Engineer: Start with the surface. The target is 8-oxo-dGTP diphosphatase from Bacteroidota, possibly one domain of it, and the binder is a 77-residue minibinder. Which part of the target does it cover?
Target sequence: MKTIKVVCGIIRNGDKIFIARRRKEKSLGGFWEFPGGKLEDGEDPKDALERELQEELSMEVVVEDYFMTNIHKYSTFTIELIAYHCNFISAAGSSTDHDKSEWIIPSKLSEFNLAPADISIALKFIEVSWGR
Starting binder sequence: QSVLESQFAEFEEIFARVLSGDPKSEKGKAYIRLARQLFRHFNEVRQEYKRKGGSPEDVEKVEAYYKAEKEILDSLQ

The two are predicted to dock like this:
Amino acid sequence: MKTIKVVCGIIRNGDKIFIARRRKEKSLGGFWEFPGGKLEDGEDPKDALERELQEELSMEVVVEDYFMTNIHKYSTFTIELIAYHCNFISAAGSSTDHDKSEWIIPSKLSEFNLAPADISIALKFIEVSWGR
Amino acid sequence: QSVLESQFAEFEEIFARVLSGDPKSEKGKAYIRLARQLFRHFNEVRQEYKRKGGSPEDVEKVEAYYKAEKEILDSLQ
């Protein structure tokens, strides 16, 4: 079974974080996620995350501290989802991979239908950020 | 087999956090909603395993896990 390394961002703007819904025609279409993308061989994870957010969302961020890694097994592959804190700087357009997005207070994360690999990240983030 | 066991272990870690909190608090309700989401994904993997003819012993073990965890989740409503 193949393991795919993916980086994702918990992107903060003030008291809110960014969450985006995958387009229906994509793998896991219709689920909400912390946006990011596949880590390429030899690529620094923070550089990968900056690159992926710019490519997918035309979004500029400062990638900050590592948050956590969730390893989730799907039937045909394993995802190693590596989450970083990010500070939002700017965005210039719509997503190539998403059809909807929201800036939400963290306590609202549980109200979104999350991709399976993102659920543990959301729960841990709610745990450390509740009331902020 | 290994997918089922891995996803069940992931669910159990989240579920332990749910049980350590107050299920009536807003934070506890958020944990329960997230745990229910992951349990639904586990149920889909369970159903696919059964459909593809998983071994009778493995099916029995998976059904026992599913039933036990579902009863606890339902009790938290």

Analyst: It covers a patch built around one target helix, with Ile119, Ala122 and Leu123 as its greasy middle and Ser120 and Glu127 adding polarity. Trp130 lies in a loop at one side, and His72 and Lys73 sit in a strand at another. Ser110, Phe112, Leu114, Pro116 and Phe31 complete the site. Two binder helices lie across it. Helix 1 brings Val3, Gln7, Glu10, Ile14 and Arg17; helix 2 brings Glu26, Lys27, Ala30, Arg33, Leu34, Gln37 and His41. Every structure and every binding outcome discussed here comes from a predictive model, not from an experiment.

Engineer: Take binder Leu38, in helix 2, where it rests against target Ile119. Does L38Q make the binder bind the target better?

Analyst: Yes, predicted binding goes up, and by a large margin, so this mutant becomes the template. Gln38 still touches Ile119. Elsewhere, binder Arg33 gains contact with target Glu111, while binder Glu10 loses its hydrogen bond to Ser120. Leucine and glutamine are similar in size, so the likely gain is polarity at a spot that doesn't need a purely greasy side chain.

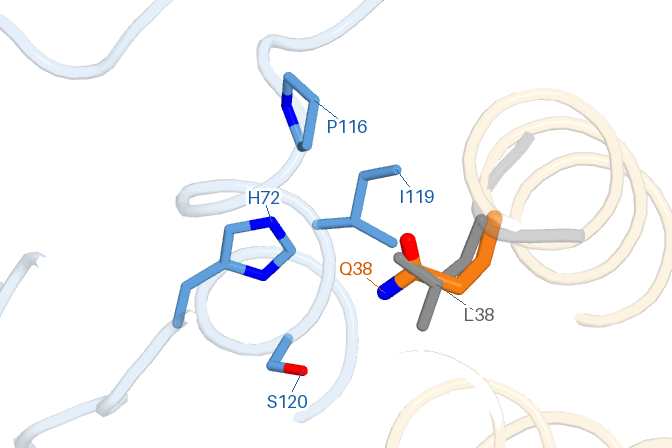
Close-up of L38Q, with the old side chain in gray, the new one in orange and target residues His72, Pro116, Ile119 and Ser120 in blue. Each close-up shows one of several predicted models, with close polar atoms joined by dashes; the text counts only contacts that most of the models share.

Engineer: Lys27, also in helix 2, lies against target Trp130. Say what K27E does to the interaction with the target.

Analyst: It loosens the interaction sharply, by prediction, and the template stays as it is. Glu27 keeps Trp130 and adds Ile126, and Arg17 picks up new contacts with Trp130. But the start of helix 1 lets go: Gln1 loses its backbone hydrogen bond to target Lys73, Val3 leaves Tyr74 and Ser6 leaves Lys73. A probable factor is charge, since the swap puts an acid near target Glu127.

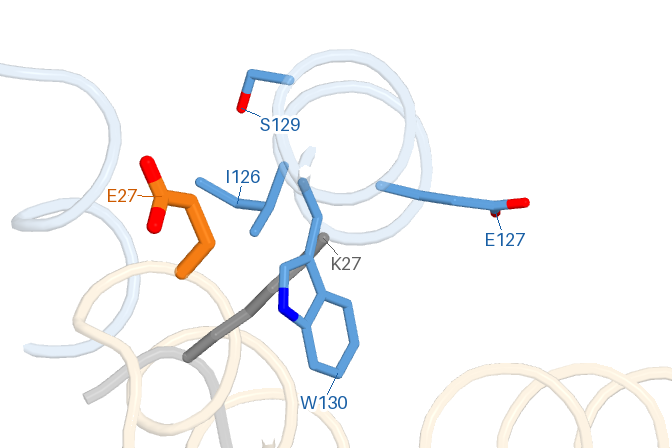
Close-up of K27E, with target residues Ile126, Glu127, Ser129 and Trp130.

Engineer: Back to position 38, where the template now has glutamine touching Ile119. Is Q38I bad news for binding?

Analyst: Yes, predicted binding suffers badly, and the template is kept. Ile38 still meets Ile119, so the direct contact survives, though Arg33 loses Glu111. Glutamine is favored over both leucine and isoleucine here, which suggests that polarity matters more at this position than another greasy contact.

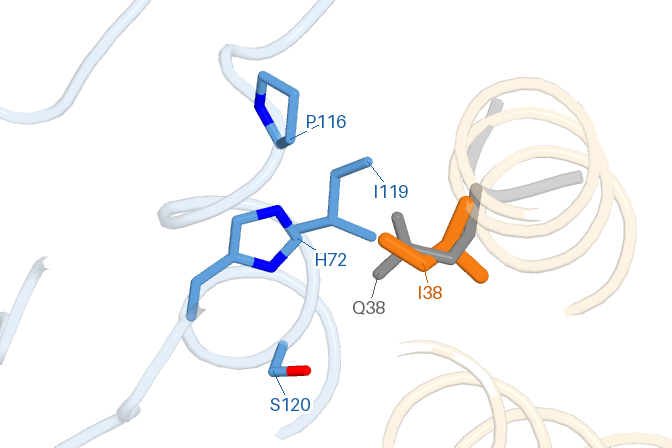
Close-up of Q38I, with target residues His72, Pro116, Ile119 and Ser120.

Engineer: Ala30 in helix 2 also rests on Trp130. Does A30S weaken or strengthen binding to the target?

Analyst: Neither; the prediction holds steady, and the template doesn't change. Ser30 gives up Trp130 and forms a hydrogen bond to target Ser110 instead. Serine is about as small as alanine but polar, so one modest contact may simply be paying for the other.

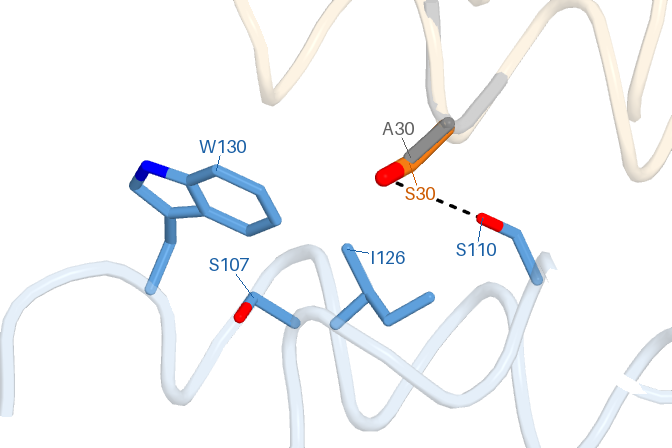
Close-up of A30S on the template carrying L38Q, with target residues Ser107, Ser110, Ile126 and Trp130.

Engineer: Gln37 in helix 2 hydrogen-bonds to the target's backbone at Ser110, Phe112 and Leu114. Weaker or stronger: the binder with Q37S?

Analyst: Weaker, the model predicts, so the template stands. All three hydrogen bonds vanish, and Ser37 makes only a marginal contact with Ile119. Serine is polar too, but it is probably too short to reach that stretch of backbone.

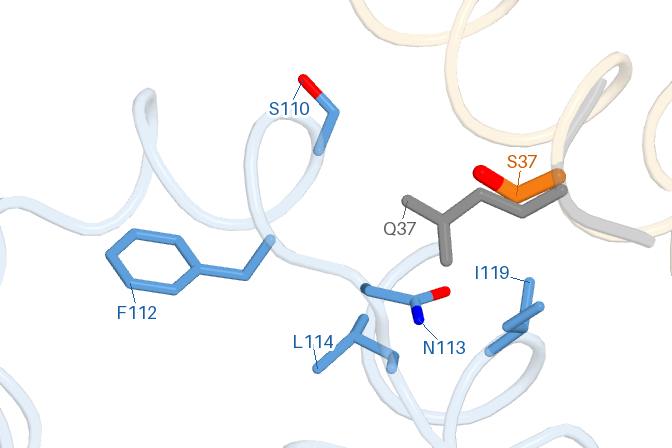
Close-up of Q37S, with target residues Ser110, Phe112, Asn113, Leu114 and Ile119.

Engineer: In helix 1, Ile14 sits against target Leu123. If I14D were made, would binding to the target suffer?

Analyst: Yes, binding would be expected to suffer, and the template is retained. Asp14 gains a hydrogen bond to Ser120 and still touches Leu123, but Arg17 loses Leu123 and Arg33 loses Glu111. The likely problem is a charged side chain set against a greasy leucine, which the new hydrogen bond doesn't make up for.

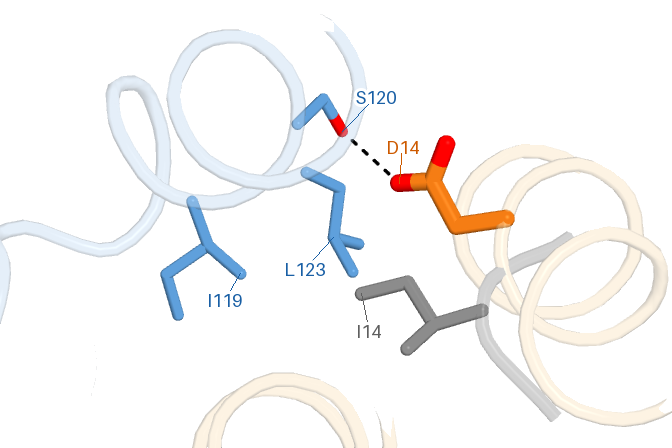
Close-up of I14D, with target residues Ile119, Ser120 and Leu123.

Engineer: His41, in helix 2, touches Phe31 and Pro116 and hydrogen-bonds to the backbone of Leu114. Does H41W make the binder bind the target better?

Analyst: No, it is predicted to bind worse, and the template remains. Trp41 keeps Phe31 and Pro116 but loses the hydrogen bond to Leu114. Both side chains are aromatic, so that lost bond, or tryptophan's extra bulk, is the plausible cause.

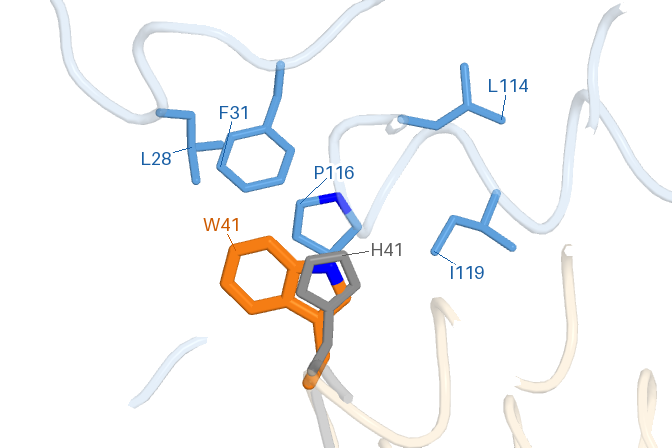
Close-up of H41W, with target residues Leu28, Phe31, Leu114, Pro116 and Ile119.

Engineer: Leu19 is in helix 1 and has no steady contact with the target. Say what L19K does to the interaction.

Analyst: It tightens the interaction, by prediction, and the template now carries L38Q/L19K. The contacts don't explain why. Lys19 doesn't touch the target either, and some contacts elsewhere disappear: Gln7 loses its hydrogen bond to His72, and both Leu34 and Gln38 leave Ile119. The benefit may arise within the binder, but nothing here shows that.

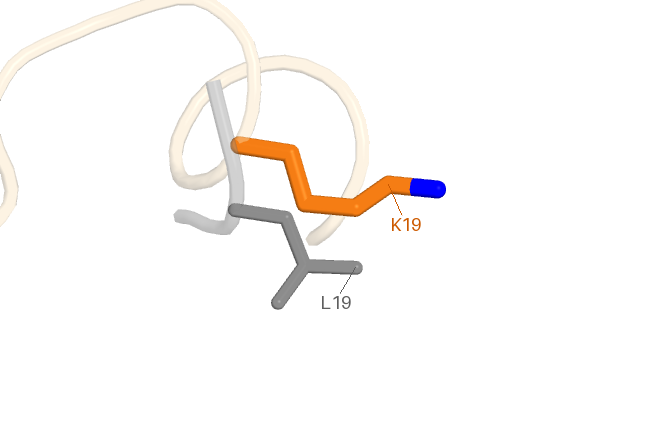
Close-up of L19K, with no target residue close enough to be drawn.

Engineer: On this template, Lys27 touches Trp130 and hydrogen-bonds to the backbone of Glu127. Is K27F bad news for binding?

Analyst: Yes, predicted binding suffers heavily, and the template is unchanged. Phe27 touches more of the target, namely Ser107, Ile126, Ser129 and Trp130, but it loses the hydrogen bond and the binder shifts in its modelled position. Gln1, Val3 and Ser6 lose the same contacts with Lys73 and Tyr74 as they did with K27E. Neither replacement keeps lysine's positive charge near Glu127, which may be what they have in common.

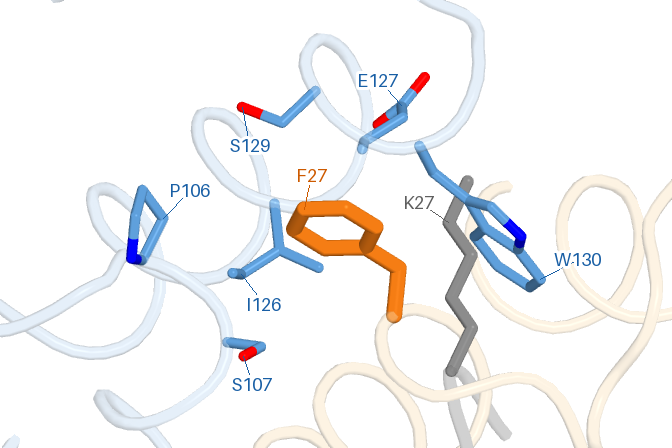
Close-up of K27F, with target residues Pro106, Ser107, Ile126, Glu127, Ser129 and Trp130.

Engineer: Try A30S again, now that the template has Lys19. Does it weaken or strengthen binding to the target?

Analyst: It weakens it, according to the prediction, and the template stays. The local trade is the same as before, Trp130 for a hydrogen bond to Ser110. This time hydrogen bonds are also lost elsewhere: Lys27 to the backbone of Glu127, Arg40 to Asn113, and His41 to the backbone of Leu114. Those losses may tip the balance, so the effect of this swap seems to depend on its background.

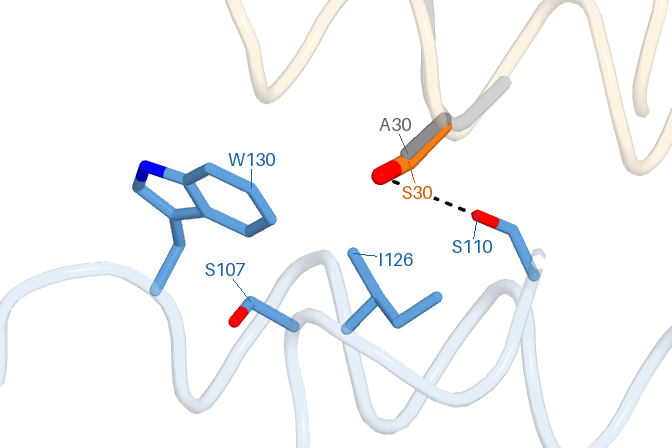
Close-up of A30S on the template carrying L38Q/L19K, with target residues Ser107, Ser110, Ile126 and Trp130.

Engineer: Leu34 in helix 2 lies against Ser110 and Leu123. Weaker or stronger: the binder with L34M?

Analyst: Much weaker, by prediction, so the template holds its place. Met34 actually touches more, adding Ile119, Ala122 and Ile126, while His41 loses its hydrogen bond to Leu114. Methionine is greasy as well, so greasiness alone isn't enough; its longer side chain may fit this spot less well.

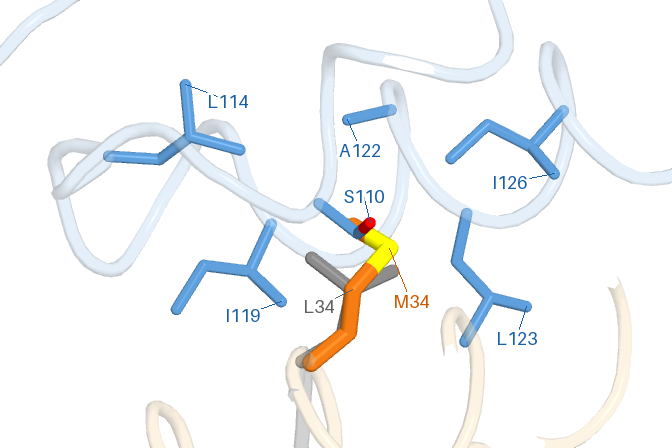
Close-up of L34M, with target residues Ser110, Leu114, Ile119, Ala122, Leu123 and Ile126.

Engineer: And an aromatic ring at the same position? If L34F were made, would binding to the target suffer?

Analyst: Yes, it would be expected to suffer greatly, and the template is kept. Phe34 reaches Leu109, Ser110, Ile119, Ala122, Leu123 and Ile126, yet Gln1 loses its backbone hydrogen bond to Lys73 and Lys27 loses its bond to the backbone of Glu127. Phenylalanine is bulkier than leucine, so poor fit is again a reasonable guess.

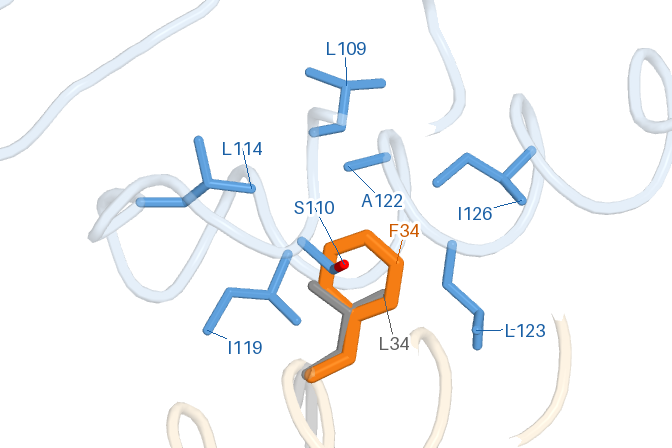
Close-up of L34F, with target residues Leu109, Ser110, Leu114, Ile119, Ala122, Leu123 and Ile126.

Engineer: Arg33 in helix 2 hydrogen-bonds to Ser110 and touches Glu111. Does R33M make the binder bind the target better?

Analyst: No, it is predicted to bind far worse, and the template doesn't move. Met33 still touches Ser110 and Glu111, but the hydrogen bond to Ser110 is gone. Methionine also has no positive charge to offer acidic Glu111, which probably adds to the loss.

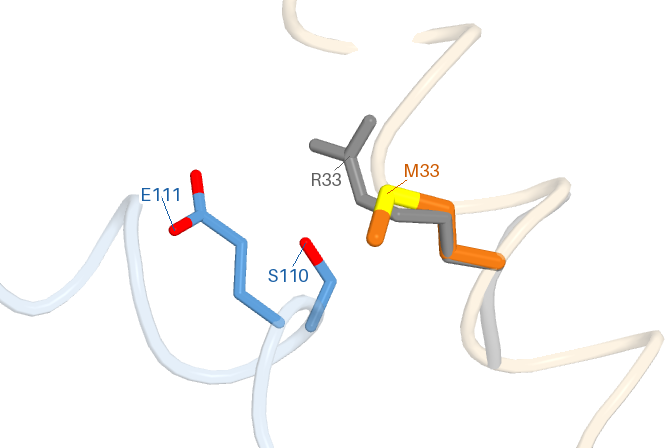
Close-up of R33M, with target residues Ser110 and Glu111.

Engineer: Position 27 once more, with a ring that carries a hydroxyl. Say what K27Y does to the interaction.

Analyst: It loosens it severely, the model predicts, and the template remains. Tyr27 behaves like Phe27: it touches Ser107, Ile126, Ser129 and Trp130, loses the hydrogen bond to Glu127's backbone, shifts the binder, and costs helix 1 its contacts with Lys73 and Tyr74. The hydroxyl doesn't rescue it, which fits the idea that the missing positive charge matters.

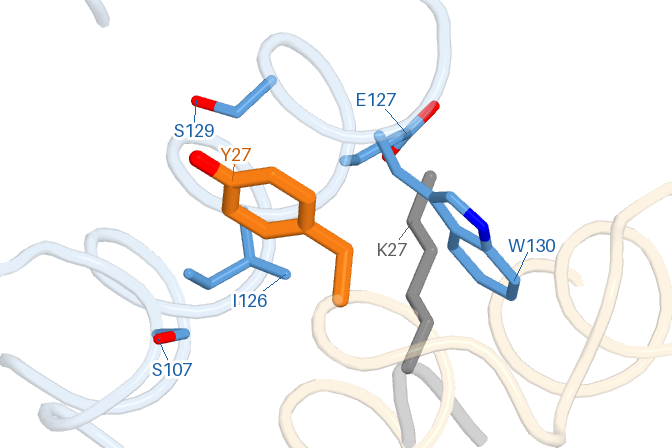
Close-up of K27Y, with target residues Ser107, Ile126, Glu127, Ser129 and Trp130.

Engineer: Near the start of helix 1, Val3 touches Lys73 and Tyr74. Is V3E bad news for binding?

Analyst: Yes, predicted binding drops a long way, and the template stands. Glu3 moves over to Tyr74 and Ser75, with a hydrogen bond to the backbone of Ser75, and loses Lys73. An acid near a lysine looks attractive on paper, but no contact between the two appears. Valine's small greasy side chain may simply suit this spot better than a charged one.

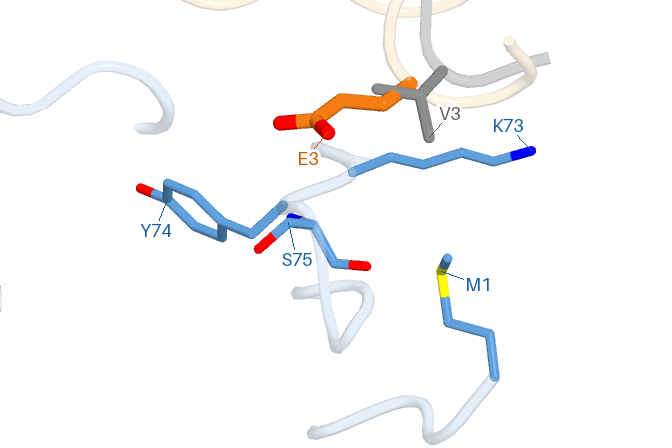
Close-up of V3E, with target residues Met1, Lys73, Tyr74 and Ser75.

Engineer: Glu26, at the start of helix 2, touches Trp130. Does E26R weaken or strengthen binding to the target?

Analyst: It weakens it, by prediction, leaving the template in place. Arg26 still touches Trp130, and Leu34 and Gln38 regain Ile119, so the contacts don't account for the loss. The swap reverses the charge, which is the obvious suspect, though no charged partner on the target shows up.

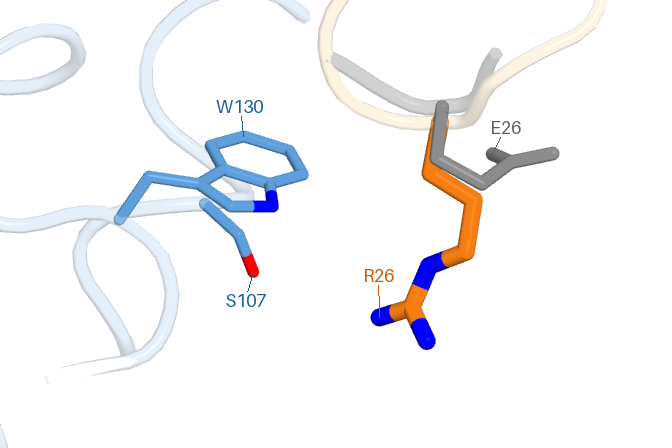
Close-up of E26R, with target residues Ser107 and Trp130.

Engineer: Then keep the charge and shorten the side chain. Weaker or stronger: the binder with E26D?

Analyst: Neither; predicted binding is about the same, and the template is retained. Asp26 touches Trp130 just as Glu26 does. Set beside E26R, this hints that a negative charge matters here more than length.

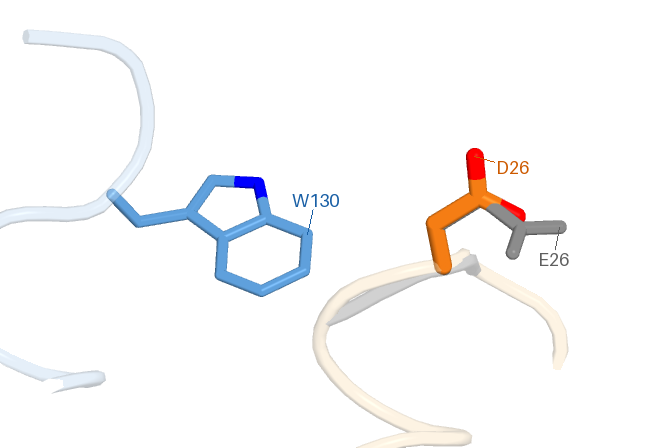
Close-up of E26D, with target residue Trp130.

Engineer: Which design is the best overall, then?

Analyst: The template carrying L38Q/L19K, which is predicted to bind far better than the starting design.
Best binder sequence: QSVLESQFAEFEEIFARVKSGDPKSEKGKAYIRLARQQFRHFNEVRQEYKRKGGSPEDVEKVEAYYKAEKEILDSLQ

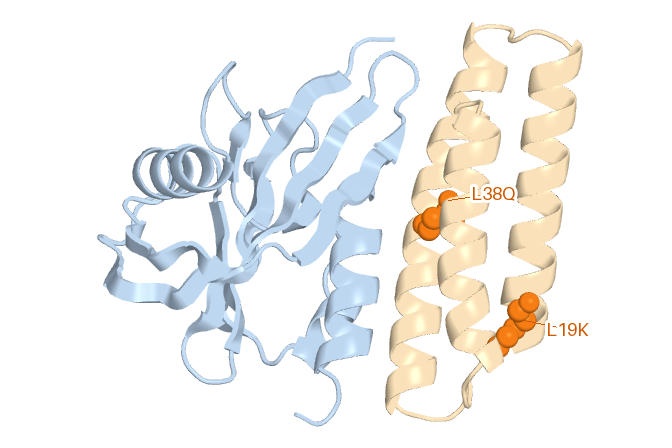
The whole final complex, with the target in pale blue, the binder in pale orange and the side chains that differ from the start as orange spheres.

Engineer: So what does this target want from a binder?

Analyst: The predictions favor a polar frame around a well-fitted greasy center. Over Leu123, they favor leucine at 34, ahead of methionine or phenylalanine, and isoleucine at 14 rather than aspartate. Valine at 3 is preferred to glutamate beside Lys73 and Tyr74.

Around that center, long polar side chains do much of the work. Gln37 holds the backbone of Ser110, Phe112 and Leu114, and His41 also bonds to Leu114. Arg33 serves Ser110 and Glu111. Lys27 sits by Trp130 and Glu127, where an acid and two aromatic rings all fare far worse. Position 38 favors glutamine over leucine or isoleucine, and position 26 seems to want an acid.

Two lessons carry more doubt. Alanine at 30 is the safer choice, but serine is neutral on one template and worse on the other. Lysine at 19 helps without touching the target, for reasons the contacts don't reveal.

What to avoid is trading a hydrogen bond or a suitable charge for sheer bulk. At 27 and 34, larger or longer side chains touch more of the target and are still predicted to bind far worse, so a higher number of contacts is a poor guide on this surface.